The target is an Rpn family recombination-promoting nuclease/putative transposase from Brachyspira catarrhinii, possibly a single domain of it: MLNPFNMSEKAGNKESIVDLKAVTEDGIIVIIEIQTYSTKNFFERTLYYWSKNYSNVLKKGEEYPELKPVISINLIDDILFDKTDNRMHTCYLLKEKNSNKILTDHIQMHYVEIPKFDENADIKKELKNWILFLKSNKEEDMS

The starting design is a 63-residue minibinder: MKLYIFYARYNYGGKTRYLRIEVYTDDDDEDSPYALAELAVQLVEQFVPPDATGFEIVLLRRR

Computed backbone of the complex, before any changes:
Amino acid sequence: MLNPFNMSEKAGNKESIVDLKAVTEDGIIVIIEIQTYSTKNFFERTLYYWSKNYSNVLKKGEEYPELKPVISINLIDDILFDKTDNRMHTCYLLKEKNSNKILTDHIQMHYVEIPKFDENADIKKELKNWILFLKSNKEEDMS
Amino acid sequence: MKLYIFYARYNYGGKTRYLRIEVYTDDDDEDSPYALAELAVQLVEQFVPPDATGFEIVLLRRR
Repeated sequence: MLNPFNMSEKAGNKESIVDLKAVTEDGIIVIIEIQTYSTKNFFERTLYYWSKNYSNVLKKGEEYPELKPVISINLIDDILFDKTDNRMHTCYLLKEKNSNKILTDHIQMHYVEIPKFDENADIKKELKNWILFLKSNKEEDMS
Repeated sequence: MKLYIFYARYNYGGKTRYLRIEVYTDDDDEDSPYALAELAVQLVEQFVPPDATGFEIVLLRRR
């Protein structure tokens, strides 16, 4: 399998080079994007992609109780947030401004900043191996 | 761009669970869609329903 980050050069895709969609048996939709680097409107674009998927949850004739959560997971080979925050994974939720009470669980925006990967991170071995694969092939291409 | 549709079966909280996965890829390596489907399972296990164990991936539809 080619490293998805190397595939972006062939496809000419600057931001999204792999597009995965998973649906749980409860109907929860998980959209997954692997992206080479961020641009000025990166967060707005991830939110836009989320909103497209959420607006498409309802089939014709379905009512609002049929809405299902959409969870966005964005793997990015770039630094998105302040470098003083060393966390590779962050999750953004819709919260009331003062109390931090979550309004609804229908939106979760996950960002995984691959350059911040630490081999001692508390993540499962199989996912760790995937992240190492993603980092390793990029370094080899520099040779 | 090719579309591959998978169903993955895994264990979570002592129950068998299922995940439908759509993979869009141009990669010509025939193992690539399976590897990407596995990545989707691992991301869901890590961030959506923790503690999933064991899984099986079956190609249901190609292209």

The site combines an exposed strand, target D19 to T24, with a hydrophobic surface that includes target V30, I32, I71, I73, L75, L127 and W130. The binder's second strand pairs with that strand, while its helix lies across the hydrophobic surface. Binder R17 forms salt bridges with target E25 and D26, and a binder loop touches the target's N-terminus.

Every structure and every change in binding here is computed, not measured. Mutations are always in the binder, and each mutant is made from and compared with the template, the best design so far.

Consider E22D. Does it raise, lower or preserve binding?

Prediction: It preserves it. Binder E22, on the second strand, shares a backbone hydrogen bond with target K21 and rests against that residue. The shorter aspartate keeps the bond and gives up the packing, which suggests that the backbone matters more here. The starting design remains the template.

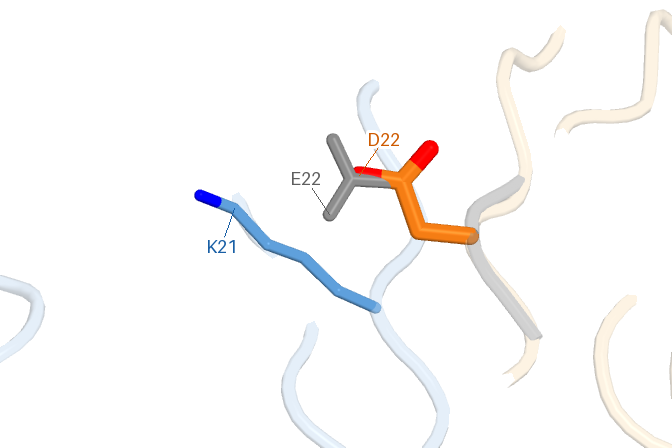
E22D beside target K21, with the old side chain in gray, the new one in orange and the target's residues in blue. Dashes in these pictures mark polar contacts in a single prediction; only those that persist from model to model count as bonds in the text.

In which direction does E45P push binding?

Prediction: Nowhere; it stays about level. This helix position only grazes target K124, as glutamate or as proline. The binder's helix picks up contacts with target I34, K124 and W130, while its loop loses hydrogen bonds to target M1 and L2. Proline often disrupts a helix, but it seems tolerated here. The template is unchanged.

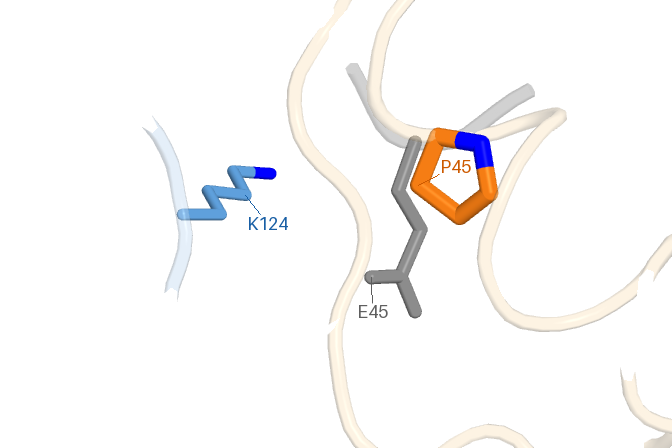
E45P beside target K124.

Suppose you could order L39Y+L43F+F47L. Would it bind better or worse than the template?

Prediction: Much worse. No reliable bound structure emerges. All three positions line the helix's binding face: in the template, L39 meets target W130, L43 sits among target I32, I73, L75 and L127, and F47 reaches target H89 and V112. Aromatic rings at 39 and 43 may crowd a close fit, but no single mutation can be blamed.

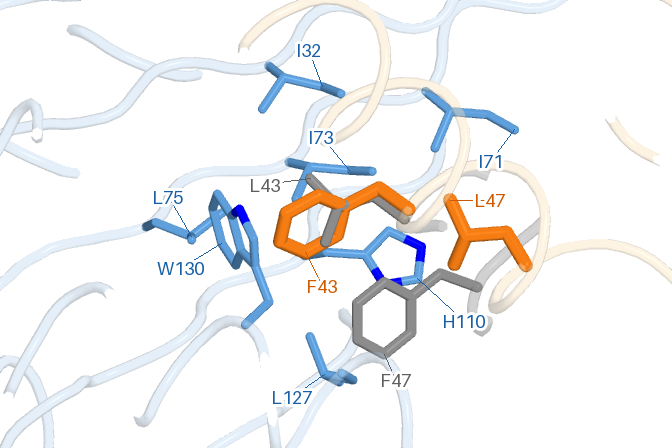
L43F and F47L among target I32, I73, L75, L127 and W130.

Is the R17Y+D27I mutant going to bind worse?

Prediction: Yes, far worse. The model cannot place it with confidence. Tyrosine lacks the charge that pairs binder R17 with target E25 and D26, and isoleucine's side chain cannot make the hydrogen bond from binder D27 to the backbone of target L2. Either change could contribute.

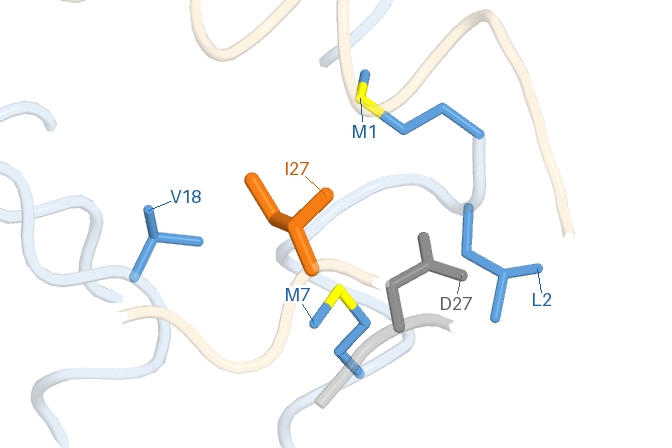
D27I, overlaid on the template's pose, near target M1, L2, M7 and V18.

Take F47L alone. Does it strengthen, weaken or maintain binding?

Prediction: It maintains it. Leucine still covers target I73 and H89, though it no longer reaches target V112 and L127 as the ring does. A smaller hydrophobic residue apparently suffices, so F47L by itself does not explain the triple mutant's loss. The template keeps F47.

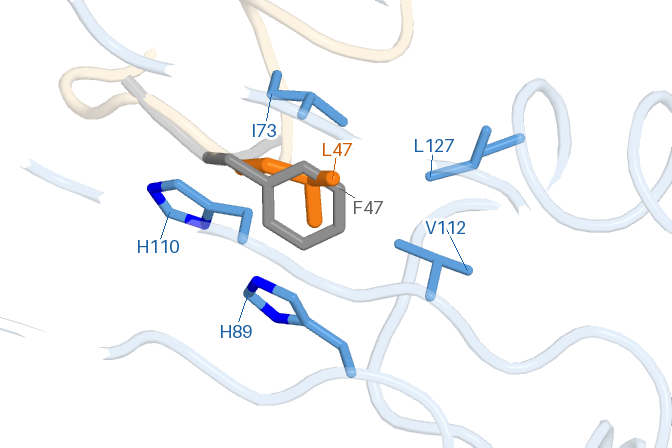
F47L with target I73, H89, V112 and L127.

Which way does E22W+F47L move binding?

Prediction: Hardly at all. Tryptophan retains the backbone bond to target K21 and spreads over target K21, A22 and V23, while L47 behaves as it does alone. The added surface brings no evident benefit, and neither mutation is kept.

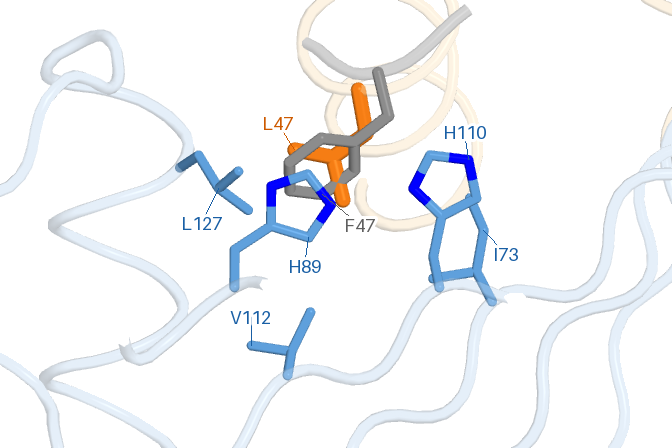
F47L in the double mutant, with target I73, H89, V112 and L127.

If you ordered R17Y+R20E+L39A, should you expect better or worse binding?

Prediction: Worse, by a wide margin. Its placement on the target is uncertain. The binder's strand loses R17's salt bridges and turns negative at position 20, whose backbone pairs with target V23, not far from the acidic target E25 and D26. Alanine also strips most of the side chain that meets target W130. R17Y has now appeared in two large losses, but with other mutations each time.

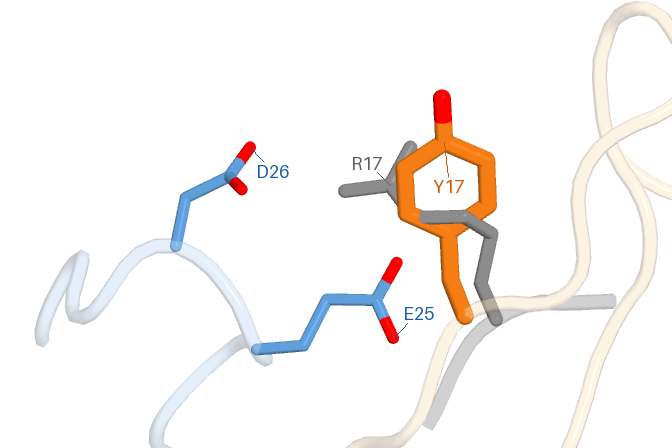
R17Y, overlaid on the template's pose, beside target E25 and D26.

Will D29L bind worse than the template?

Prediction: Yes, much worse. There is no dependable model of this complex. Binder D29 lies in the loop before the helix, touching target M1 and hydrogen bonding to its backbone. Yet E45P loses that bond at no apparent cost, so the contacts do not explain this drop. Perhaps aspartate helps shape the binder's own loop.

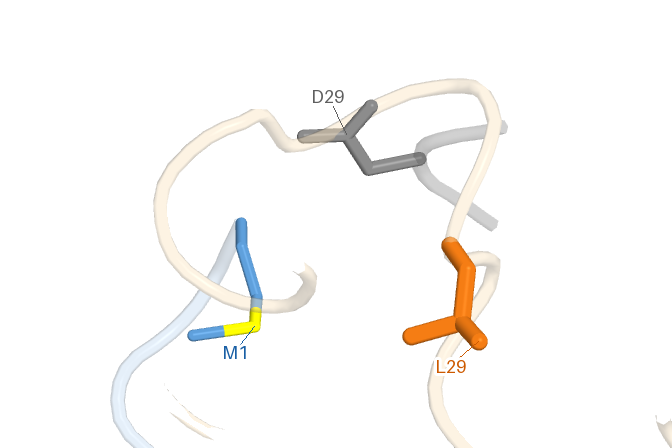
D29L, overlaid on the template's pose, beside target M1.

Consider L39I. Does binding rise, fall or hold?

Prediction: It holds. Isoleucine lies against target W130 just as leucine does. The binder shifts, bringing its A35 and L36 onto target L2 and breaking its loop's hydrogen bonds to the target's N-terminus. A similar aliphatic side chain seems to serve equally well, and the template stays.

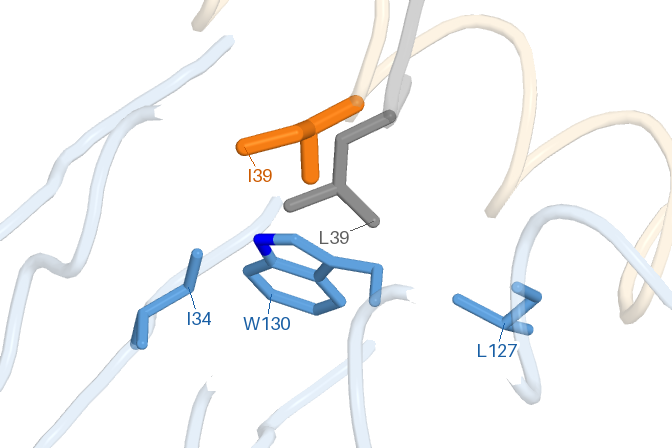
L39I with target I34, L127 and W130.

In which direction does L39V+Q46V push binding?

Prediction: Neither up nor down. V39 still reaches target W130. Further along the helix, V46 keeps glutamine's contact with target L127 but loses target I123 and the hydrogen bond to target K124's backbone. That bond appears dispensable, at least in this pairing. Neither mutation is carried forward.

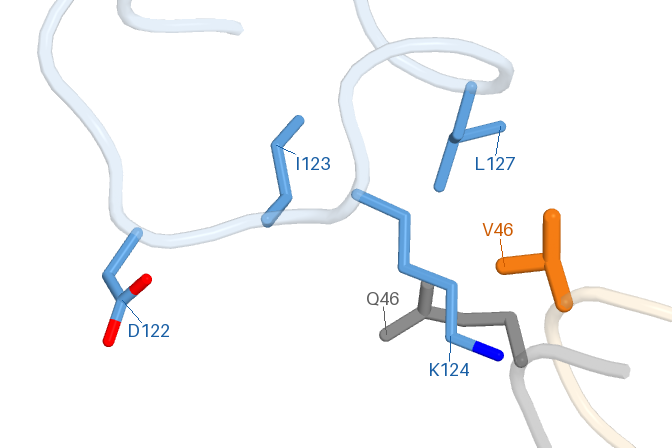
Q46V with target D122, I123, K124 and L127.

Imagine ordering E22K+E45F. Does it bind better or worse than the template?

Prediction: Far worse. The model finds no convincing way to seat it. K22 would put a positive charge beside target K21, and F45 would replace an acid near target K124 with a bulky ring. Both positions have already given up glutamate without harm, so the incoming residues are the likelier cause, though their effects cannot be separated.

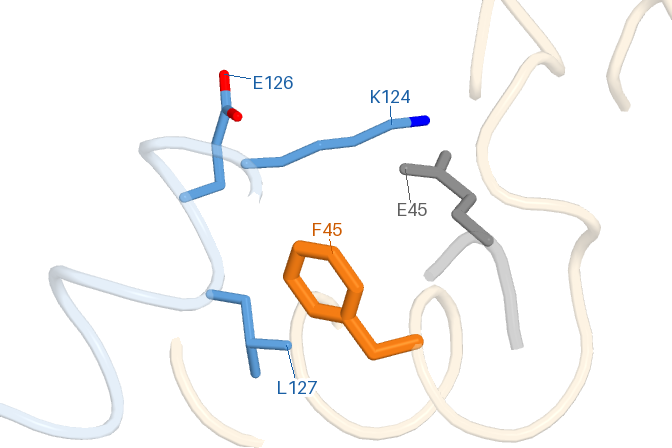
E45F, overlaid on the template's pose, near target K124, E126 and L127.

Is L39K going to weaken binding?

Prediction: Yes, sharply. No trustworthy pose remains. Leucine, isoleucine and valine all offer target W130 a compact nonpolar surface, whereas lysine brings a charge that would probably be costly to bury there. As a lone mutation, it points directly to position 39.

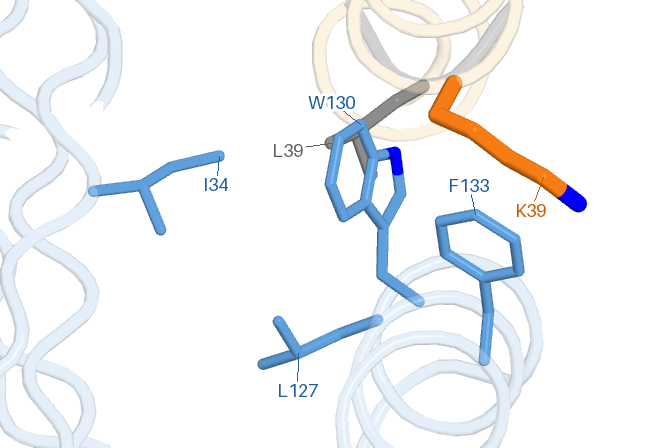
L39K with target I34, L127, W130 and F133.

Now take Q42A. Does it raise, lower or preserve binding?

Prediction: It raises it greatly. Binder Q42, in the helix, rests on target E126. Alanine keeps that contact and also meets target L127, while binder D27 loses its hydrogen bond to target L2. A plausible reading is that the small, helix-favoring side chain lets the binder settle closer to the target's own helix. This mutant becomes the template.

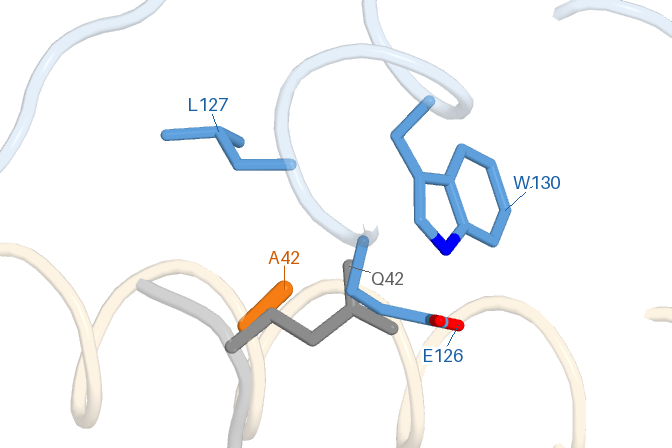
Q42A with target E126, L127 and W130.

Which way does L19M+T25Q send binding?

Prediction: Upward. On the second strand, M19 lies on target A22 and T24 just as leucine does, and binder position 25 has no consistent target contact before or after. Elsewhere, binder Y10 gains a hydrogen bond to target E25's backbone and binder D29 meets target M7, while binder R17 loses its salt bridge to target E25. The mutated residues' own contacts do not explain the gain. Both mutations join the template.

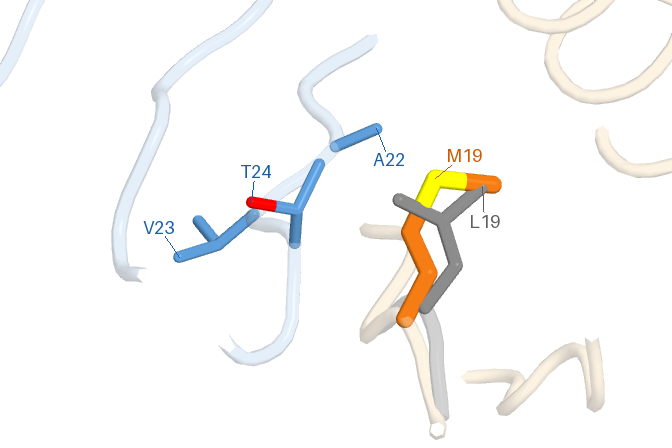
L19M with target A22, V23 and T24.

Suppose R17K+I21V+P49L is on offer. Does it bind better or worse than the template?

Prediction: Better. Like arginine, K17 touches target E25 and forms a salt bridge with target D26. Binder position 21 only brushes target K21 and A22 either way. In the loop after the helix, P49 scarcely meets target Q108, whereas L49 settles against target T24. Binder A40 also gains contact with target L20, and binder P50 a backbone hydrogen bond to target K124. The added packing may help, but the credit belongs to the set, which becomes the template.

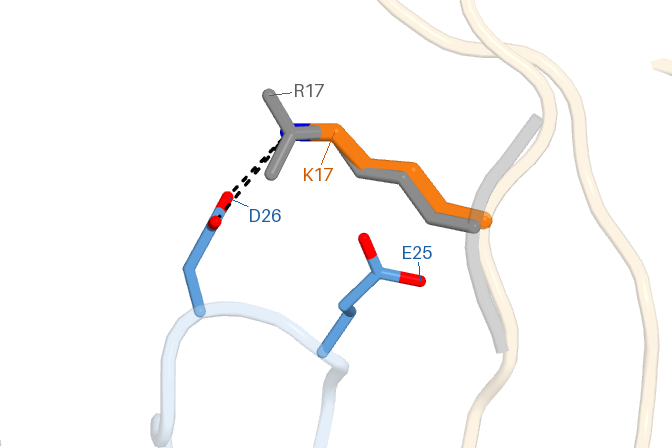
R17K beside target E25 and D26.

Is the L36Y+E38K+F47Y mutant going to bind worse?

Prediction: No, about equally. Binder L36, early in the helix, touches only target V18, while tyrosine extends to target M1, P4, L20, I34 and W130 as well. Position 38 barely reaches target W130 with either charge. Y47 keeps target H89, V112 and L127 but loses target I73. Gains and losses may cancel, or each may be small. The template stands.

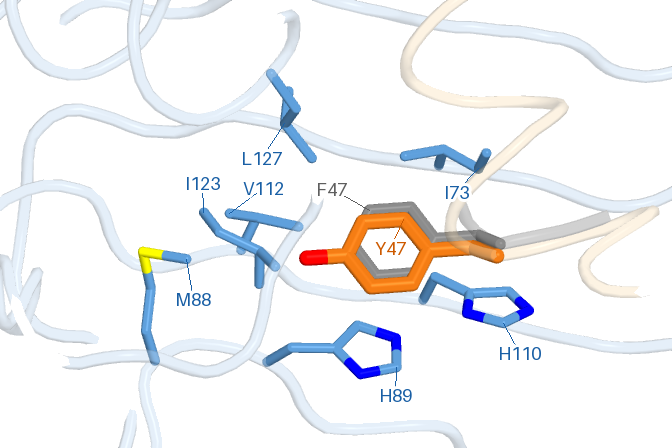
F47Y with target I73, H89, V112 and L127.

Consider D26P+L36Y. Does it improve, reduce or preserve binding?

Prediction: It preserves it. Binder D26, in the loop after the second strand, has no lasting target contact, and proline only skims target I17 and V18. This time Y36 touches just target V18, as leucine does, so its wider reach seems to depend on context. Neither mutation is kept.

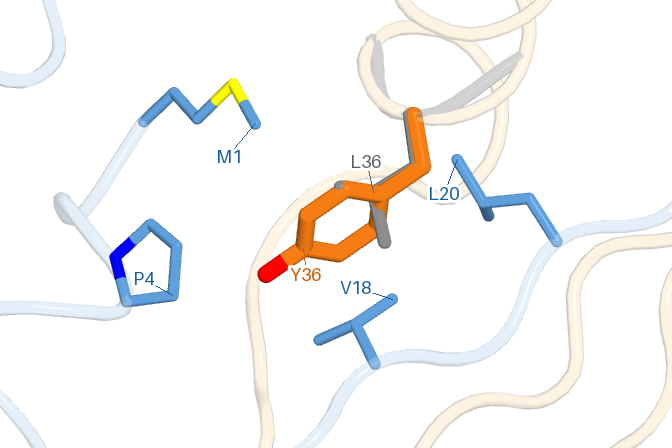
L36Y with target M1, P4, V18 and L20.

The best design overall is R17K+L19M+I21V+T25Q+Q42A+P49L. It is predicted to bind far better than the starting design, with a confidently modelled interface: MKLYIFYARYNYGGKTKYMRVEVYQDDDDEDSPYALAELAVALVEQFVLPDATGFEIVLLRRR

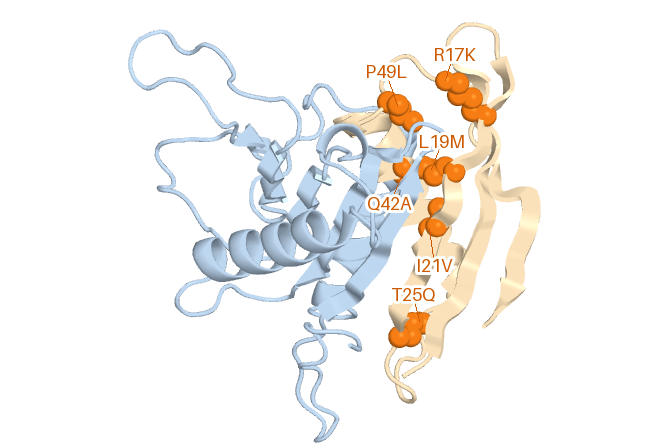
The final complex, with the target in pale blue, the binder in pale orange and the side chains that differ from the start as orange spheres.

The predictions favor a binder that pairs a strand with the target's exposed strand and lays a hydrophobic helix beside it. Binder positions 18, 20, 22 and 24 supply backbone hydrogen bonds to target E25, V23, K21 and D19. The preferred design has arginine or lysine at 17 facing target D26, with methionine at 19 and leucine at 49 against target T24, although none of these is tested alone.

On the helix, the clearest predicted gain comes from alanine at 42, against target E126 and L127. Position 39 suits leucine, isoleucine or valine beside target W130. L43, V44 and V48 cover the patch formed by target V30, I32, I71, I73 and L75, and position 47 accepts phenylalanine, leucine or tyrosine near target H89. Extra bulk at 22 or 36 brings no predicted benefit in the combinations tried.

The predictions argue against lysine at 39 and leucine at 29. They also disfavor L39Y+L43F+F47L, E22K+E45F and both combinations containing R17Y, though the responsible mutation in each remains unknown.